Target, a DUF3108 domain-containing protein from Bacteroidota: MKWLIIPLLIFPFMLSAQKEIKLKRRYLAKYEGTVPAYSMGSALEVVDVEETPITVTIGKRFIYTTIGDRKLQGTYKVMFEADKYYLLDATMTGQMVNERILVYKRGKRIARDGMYPQPLADLKKTRRRK

Starting design, a 69-residue minibinder: SALERAFEIIEKFFQAFREAREKNPEIEIISEPEYYEGDDGDYYVYYYYFEDDDGNEYFMFLKRKAPNQ

Structure prediction before any mutation:
């Protein structure tokens, strides 16, 4: 049994409609943390990047990130939902490589794997005070 | 700033990769992580390399501290 009445002509259409996973509202928030220090280079130069503060604001369809003075914005899709997390794929304006973000269902935290190969940052949900 | 230069290194590498793949979609980045022990803790170094159809070689690396065991 199993596939009952899905003709070949309709398959791609129905599969596309089934892939939309939404991030639940309680995870739509601002998160803060630091990007660990790292060194990177090419054949021409080497740079040392100090530990840098980072924020990530996750909205319904948009995502906003600050890293030091650099501001990034984009959209995201939920690629996968597991028991303990969501995996997001974020397309940031001007970046050739998408970012990956784990949104943990517990602990009010996310892990951002930024524009690859930048180091992973752990962030915690902020509470507004001022 | 060092942050802006780091982004520039990454962006230039992937821009070159995108252009190379427009000519030859079979071009792939070879990525090889290496693990090193050091006095201040352990490090991962990630190497990224590809060659375009014109024979130009493109390379970048990233070095970061590994979690201590």
């Amino acid at each position: 049994m199993k596939w009952l009445i899905i003709p070949l002509l309709i398959f791609p259409f129905m599969l596309s409609a089934q892939k939309e996973i939404k991030l639940k509202r309680r995870y739509l928030a601002k998160y803060e943390g630091t990007v660990p220090a790292y060194s990177m280079g090419s054949a021409l130069e080497v740079v040392d990047v100090e530990e840098t503060p980072i924020t990530v604001t996750i909205g319904k369809r948009f995502i906003y990130t600050t890293i030091g003075d650099r501001k990034l914005q984009g959209t995201y899709k939920v690629m996968f939902e597991a028991d303990k997390y969501y995996l997001l794929d974020a397309t940031m304006t001007g970046q050739m490589v998408n970012e990956r973000i784990l949104v943990y269902k517990r602990g009010k935290r996310i892990a951002r794997d930024g524009m690859y190969p930048q180091p992973l940052a752990d962030l915690k949900k902020t509470r507004r005070r001022k | 700033s060092a942050l802006e230069r780091a982004f520039e290194i990454i962006e230039k590498f992937f821009q070159a990769f995108r252009e190379a793949r427009e000519k030859n979609p079979e071009i792939e980045i070879i990525s090889e992580p290496e693990y090193y022990e050091g006095d201040d803790g352990d490090y991962y170094v990630y190497y990224y390399y590809f060659e375009d159809d014109d024979g130009n070689e493109y390379f970048m690396f990233l070095k970061r501290k590994a979690p201590n065991q």

The target's site includes a strand running from Tyr38 to Gly41, the nearby Val46, Val47 and Val49, Ile67 and Arg70, and loops carrying Met96, Val97 and Met115 to Pro119. The binder meets it with its first helix, its third strand and Tyr48 on its second strand.

All structures and binding outcomes here are computed predictions, not measurements. Each round makes changes to the template, meaning the best binder so far, and is compared with it.

## Round 1

Q: What happens with Phe59Val and Leu62Ile in the binder's third strand?

A: The pair is predicted to be neutral, and the template stays. Val59 touches target Ala43 where the ring touched Ser42. Ile62 keeps leucine's contacts with target Tyr38, Met40 and Pro117, so this largely nonpolar patch seems to accept either isomer.

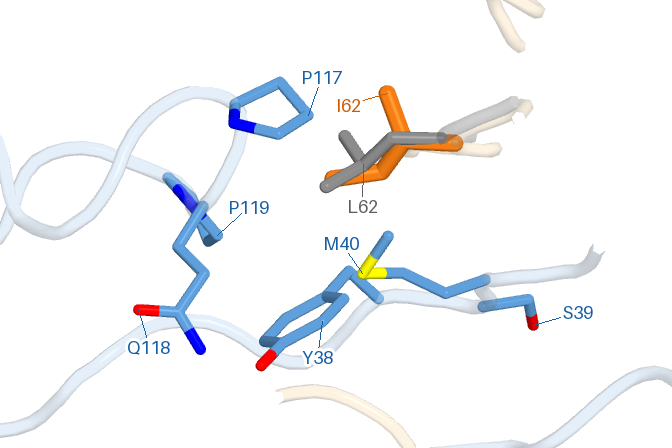
Leu62Ile near target Tyr38, Met40 and Pro117, with the old side chain gray, the new one orange and target residues blue. Throughout, dashed lines are the polar contacts of just the one model drawn; the text counts only contacts that most of the models share.

## Round 2

Q: How does the binder fare with Ala6Asp, Phe61Thr and Leu62Arg?

A: It scores far below the template. In the template, helix residue Ala6 and strand residues Phe61 and Leu62 all lie against target Met40. The variant cannot be placed with confidence, so its contacts are unknown. Two charges and a lost ring plausibly spoil this hydrophobic cluster, though no single change can be blamed.

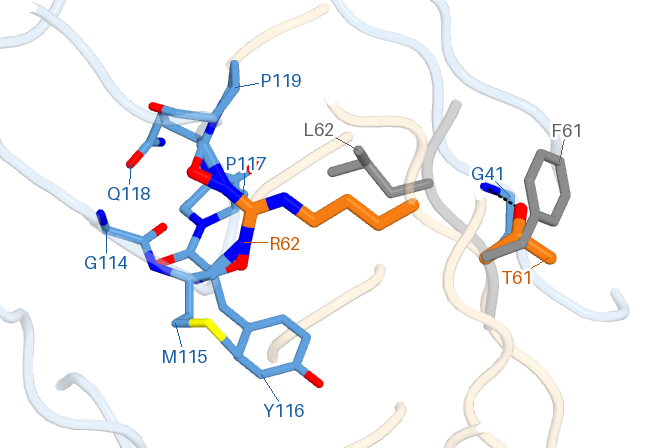
Leu62Arg and Phe61Thr, with target Gly41 and Gly114 to Pro119.

## Round 3

Q: What do Ala6Arg and Phe7Tyr do in the helix?

A: Together they are predicted to be deleterious. Arg6 hydrogen-bonds to target Tyr38 and the backbone of Met115 and Pro117. Tyr7 keeps target Arg70 and Met115 but loses Gln118, while binder Leu62 loses target Met40. The new bonds may not repay the cost of fitting a long, charged side chain where a methyl group sat.

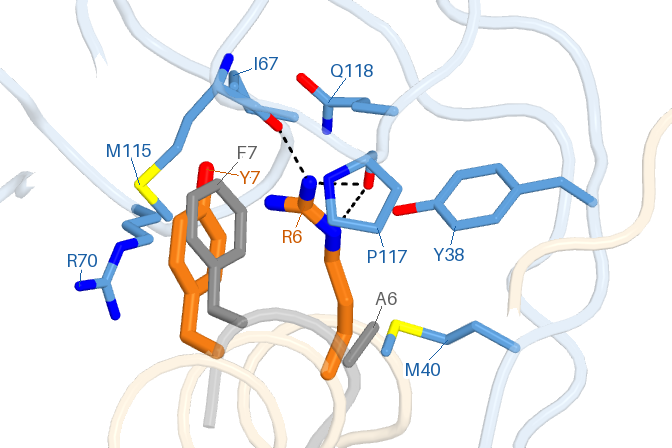
Ala6Arg and Phe7Tyr among target Tyr38, Met40, Arg70, Met115, Pro117 and Gln118.

## Round 4

Q: What follows from Ile10Ala, Phe59Gly and Asn68Pro?

A: The variant scores level with the template and is not kept. In the helix, Ile10 rested on target Met40, Met115, Pro117 and Gln118, whereas Ala10 only grazes that area. Gly59 merely brushes target Ser42, and loop position 68 has no lasting contact either way. Bulk at 10 and 59 appears dispensable.

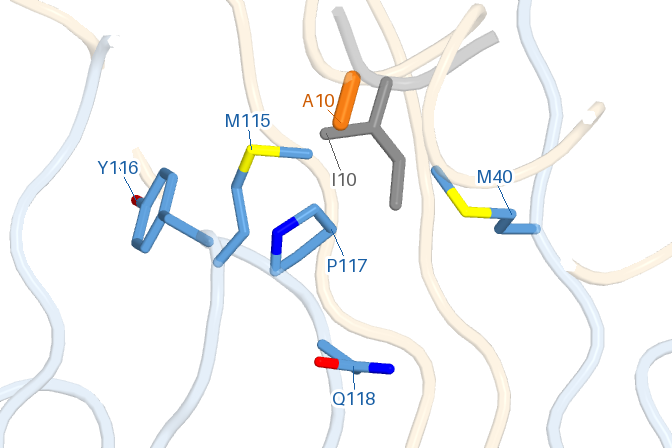
Ile10Ala beside target Met40 and Met115 to Gln118.

## Round 5

Q: How do Ala2Gly, Leu3His and Glu4Arg affect the start of the helix?

A: The binder is predicted to bind more weakly. Gly2 gives up alanine's packing against target Val49, and His3 sets a more polar ring on target Ile67. Arg4 gains a salt bridge to target Asp69, which apparently cannot offset the poorer hydrophobic contact or glycine's tendency to loosen helices.

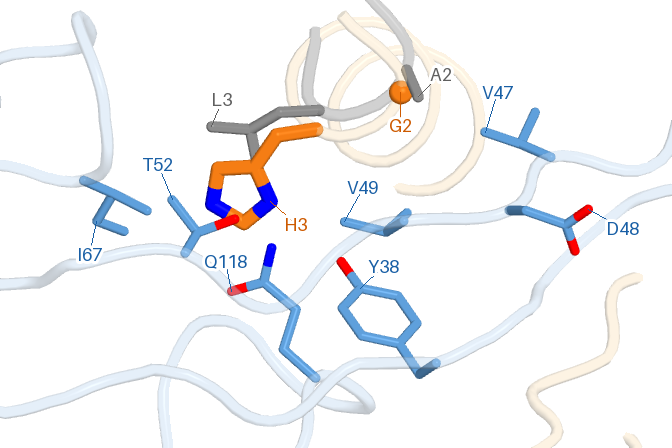
Leu3His and Ala2Gly near target Val47, Asp48, Val49 and Ile67.

## Round 6

Q: What is the effect of Arg18Phe with Phe61Trp?

A: The pair is predicted to be beneficial and enters the template. Helix residue 18 still meets target Met96, now with a nonpolar ring suited to methionine. Trp61 keeps the backbone hydrogen bond to target Gly41, extends its packing to Ser39 and Ser42, and hydrogen-bonds to the Ser42 backbone. Either change could account for the gain.

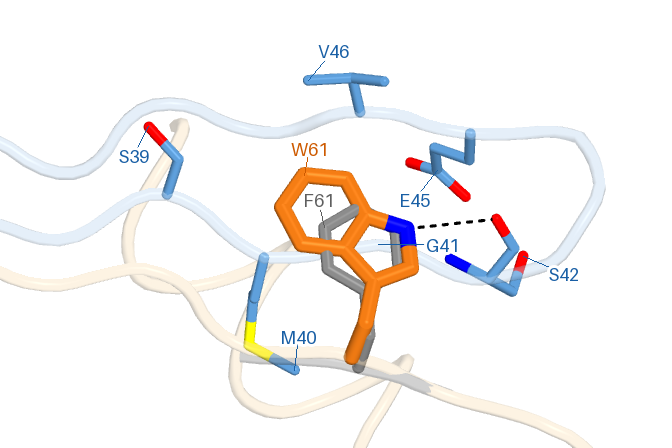
Phe61Trp beside target Ser39 to Ser42 and Val46.

## Round 7

Q: What comes of combining Ile10Ala, Ser31Val and Arg64Tyr?

A: This design scores above the template and replaces it. Ala10 nestles against target Tyr116 and Pro117, while Val31, on the first strand, has no persistent target contact. On the third strand, Tyr64 keeps arginine's contact with target Pro119 and adds Tyr38. Rings pack well on both, making Tyr64 a plausible but unproven contributor.

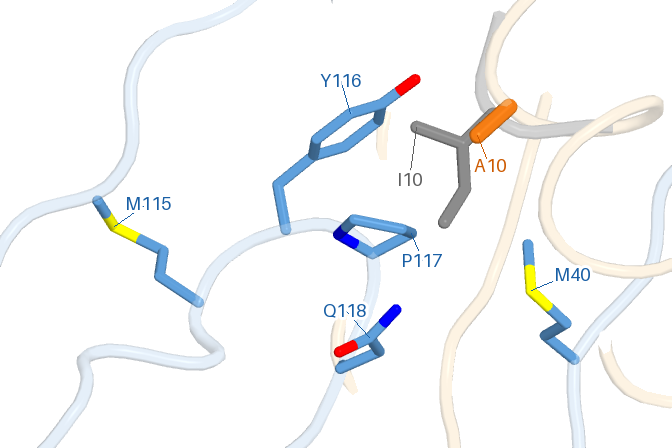
Ile10Ala with target Met40, Tyr116 and Pro117.

## Round 8

Q: Where do Ala2Glu, Phe14His and Leu62Tyr leave the design?

A: They leave it scoring below the template. Glu2 shifts from target Val49 to Val47 and Asp48, bringing like charges close. In the helix, Phe14 covered target Met96, Val97 and Tyr116, but His14 reaches only Val97. The bulkier Tyr62 trades target Tyr38 for Met40. Any of these could contribute.

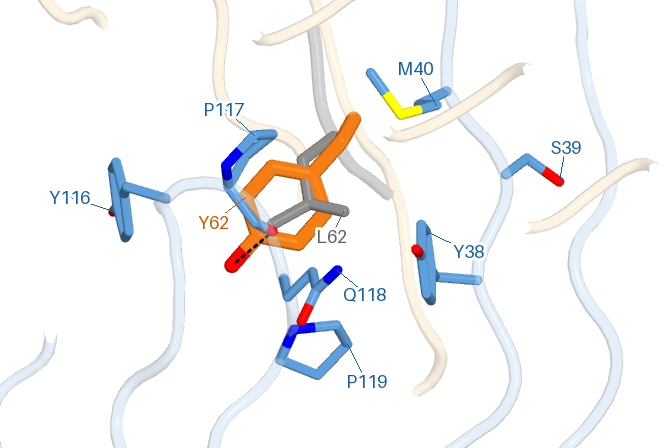
Leu62Tyr near target Tyr38, Met40, Pro117 and Gln118.

## Round 9

Q: How does the helix take Ala6Ser, Phe14Lys and Gln15Asn?

A: Weaker binding is predicted. Ser6 hydrogen-bonds to target Tyr38 but loses Met40. Lys14 bonds to the backbone of target Gly94 and keeps Met96, while giving up Val97 and Tyr116. The shorter Asn15 no longer holds target Met96. Hydrogen bonds seem a poor exchange for nonpolar packing here.

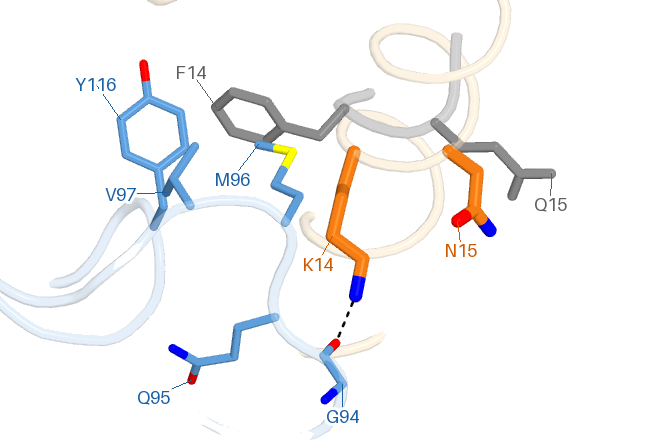
Phe14Lys and Gln15Asn beside target Gly94 to Val97 and Tyr116.

## Round 10

Q: What do Ala6Leu, Tyr48Ile and Lys63Met bring?

A: They are predicted to be strongly deleterious. Leu6 meets target Tyr38 and Met40 as alanine did, but binder residues 2, 7 and 9 each lose a contact, suggesting that its bulk displaces the helix. Ile48 loses tyrosine's faint touch on target Met115 and Tyr116. Met63 preserves the backbone bond to target Ser39.

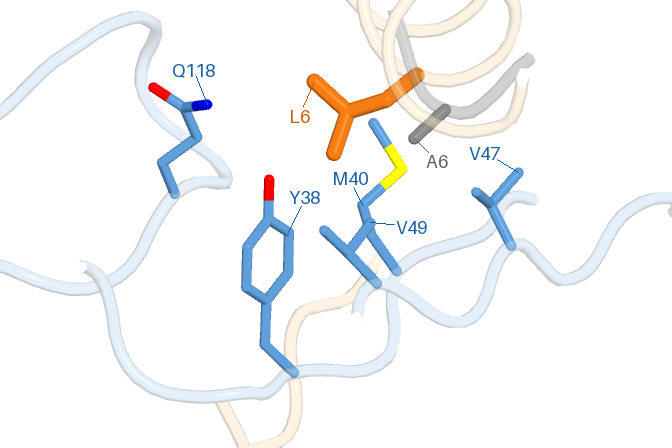
Ala6Leu near target Tyr38 and Met40.

## Round 11

Q: What about Ala2Pro and Arg5Met?

A: The prediction is neutral, so the template stands. Pro2 still rests on target Val49, and Met5 on target Val47. Proline is often tolerated in a helix's first turn, and methionine can plausibly stand in for the nonpolar stem of arginine.

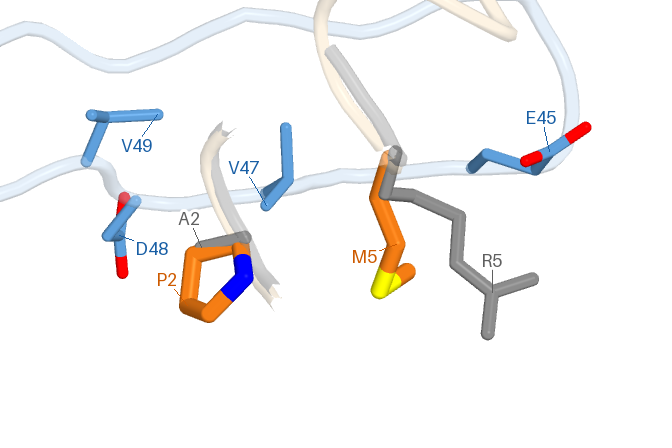
Ala2Pro and Arg5Met with target Val47 and Val49.

## Round 12

Q: What results from Phe14Tyr, Val31Ser and Trp61Phe?

A: The design scores about the same and is set aside. Tyr14 covers target Met96, Val97 and Tyr116 as phenylalanine did, and position 31 stays clear of the target. Phe61 matches tryptophan's contacts in this template, including the bond to target Gly41. These aromatic swaps look tolerable, which cautions against crediting Trp61 alone for round 6.

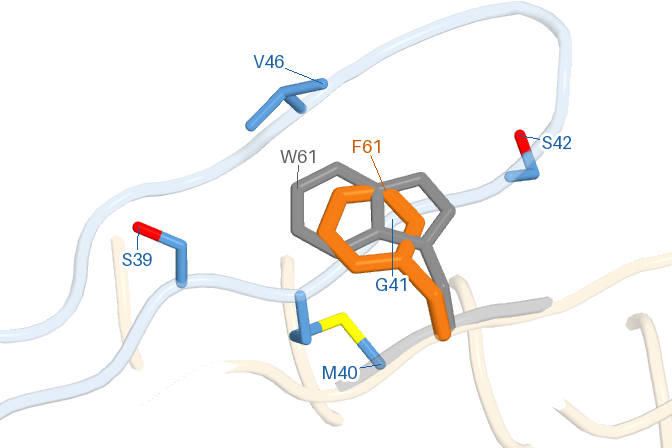
Trp61Phe beside target Ser39 to Ser42 and Val46.

## Round 13

Q: How do Glu11Val, Tyr48Phe and Phe59Tyr compare with the template?

A: They score below it. In the helix, Val11 loses glutamate's salt bridge to target Arg70 and only skims Met96. Phe48 gains packing on target Pro117, and Tyr59 on Ser42 and Ala43. The lost charge pair, or valine's poor fit in helices, may outweigh those additions.

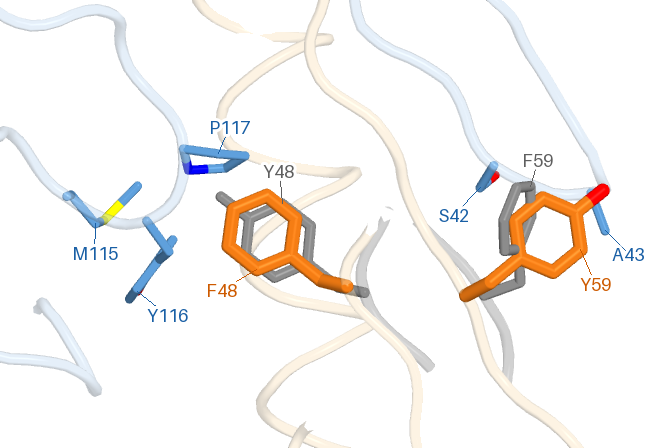
Phe59Tyr and Tyr48Phe with target Ser42, Ala43 and Met115 to Pro117.

## Round 14

Q: What happens under Ala10Ser, Glu11Val and Phe18Met?

A: The set is predicted to be deleterious. The polar Ser10 makes only glancing contact with target Tyr116 and Pro117, where alanine sat snugly. Val11 again forfeits the bridge to target Arg70, while Met18 stays on target Met96. Two setbacks now share Val11, which casts suspicion on it without isolating it.

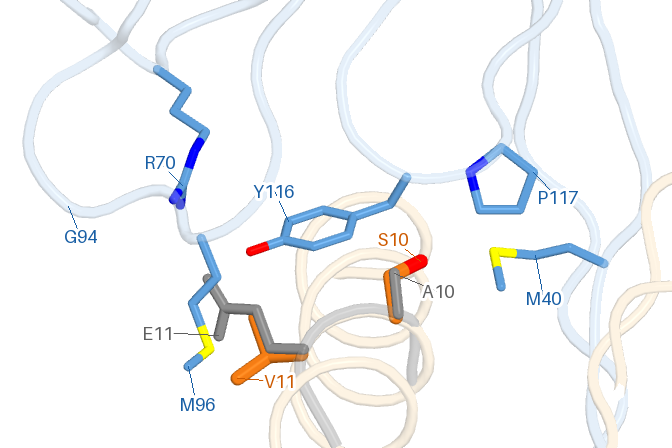
Ala10Ser and Glu11Val among target Arg70, Met96, Tyr116 and Pro117.

## Round 15

Q: How does the third strand respond to Leu62Asn and Lys63Glu?

A: The binder is predicted to bind far more weakly. Asn62 hydrogen-bonds to the backbone of target Pro117 and touches Met40, but loses Tyr38 and Gln118. Burying an amide in leucine's place is probably costly. Glu63 retains the backbone bond to target Ser39, so the contacts do not reveal what reversing its charge does.

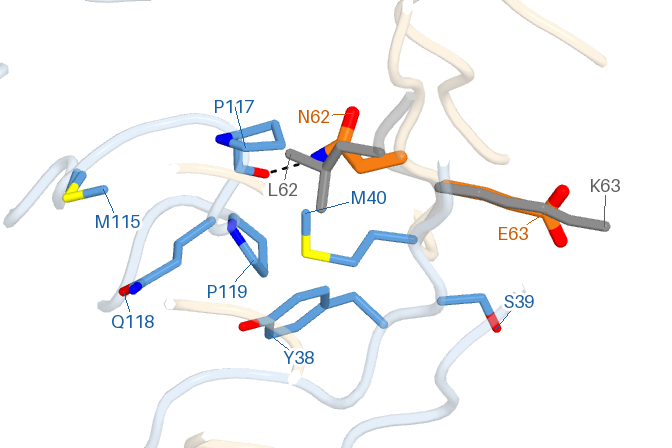
Leu62Asn and Lys63Glu near target Tyr38 to Met40, Pro117 and Gln118.

## Round 16

Q: What is predicted for Phe7Tyr, Phe14His and Lys63Arg?

A: Tighter binding is predicted, and this becomes the template. Tyr7 keeps target Arg70 and Gln118, adds Tyr116 and hydrogen-bonds to Gln118. His14 holds target Met96 and Val97 but loses Tyr116, and Arg63 keeps the backbone bond to target Ser39. Tyr7 and His14 each appeared in an earlier setback, so their value may depend on the changes accompanying them.

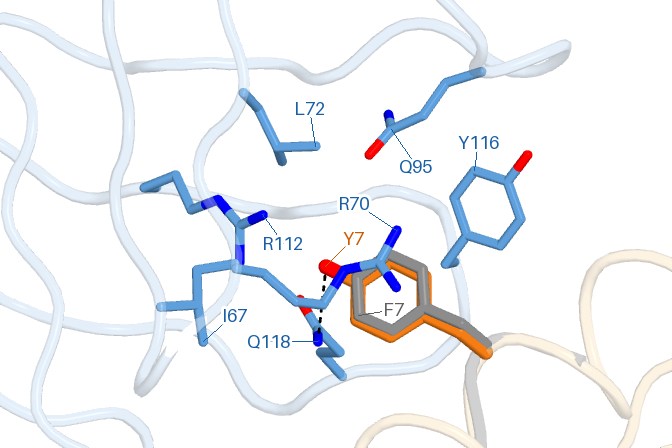
Phe7Tyr with target Arg70, Tyr116 and Gln118.

## Round 17

Q: What do Tyr7Phe, Tyr48Glu and Phe59Trp produce?

A: The variant scores far below the template. Phe7 cannot hydrogen-bond to target Gln118, and Glu48 loses the ring's packing on target Pro117. Trp59 gains contact with target Ser42 and Ala43, while binder Trp61 loses Ser42. Since Phe7 served earlier templates, Glu48 is a likelier suspect, especially as the other replacement of this ring by a nonaromatic residue also came with a large drop.

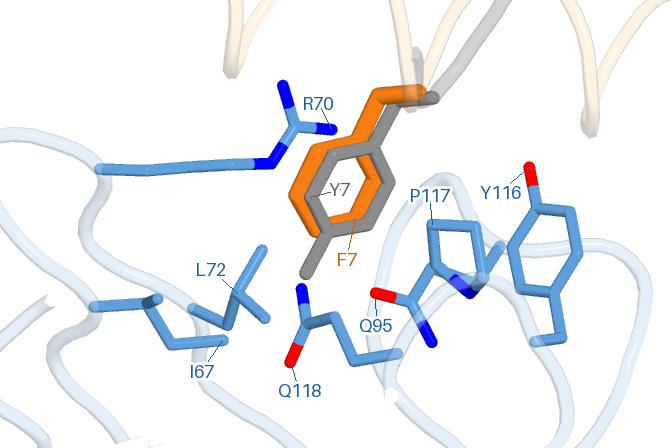
Tyr7Phe near target Arg70 and Tyr116 to Gln118.

## The resulting design

The best design is the template from round 16: SALERAYEIAEKFHQAFFEAREKNPEIEIIVEPEYYEGDDGDYYVYYYYFEDDDGNEYFMWLRYKAPNQ

It carries Phe7Tyr, Ile10Ala, Phe14His, Arg18Phe, Ser31Val, Phe61Trp, Lys63Arg and Arg64Tyr. It scores far above the start, with a confidently predicted interface.

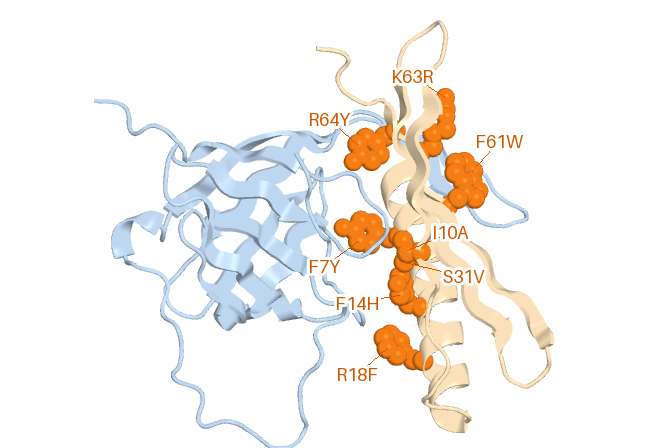
The final complex, with the target pale blue, the binder pale orange and side chains that differ from the start as orange spheres.

## What the target wants

The predictions favor a binder strand that pairs with target Ser39 and Gly41 through the backbone of positions 63 and 61. They favor an aromatic at 61, leucine or isoleucine at 62, and tyrosine at 64 against target Tyr38 and Pro119. Lysine or arginine suits 63, and the neighboring strand does best with Tyr48 near target Pro117.

Along the helix, they favor small alanines at 6 and 10, with alanine or proline at 2 and leucine at 3 facing target Val49 and Ile67. The best design has Tyr7 bonded to target Gln118, retains Glu11, and covers target Met96 and Val97 with rings at 14 and 18.

Because changes always came in groups, individual preferences remain inferences. The predictions argue against bulk or polarity at 6, polar residues at 62, valine at 11 and loss of the ring at 48. New hydrogen bonds or salt bridges that come at the expense of hydrophobic packing are not predicted to help.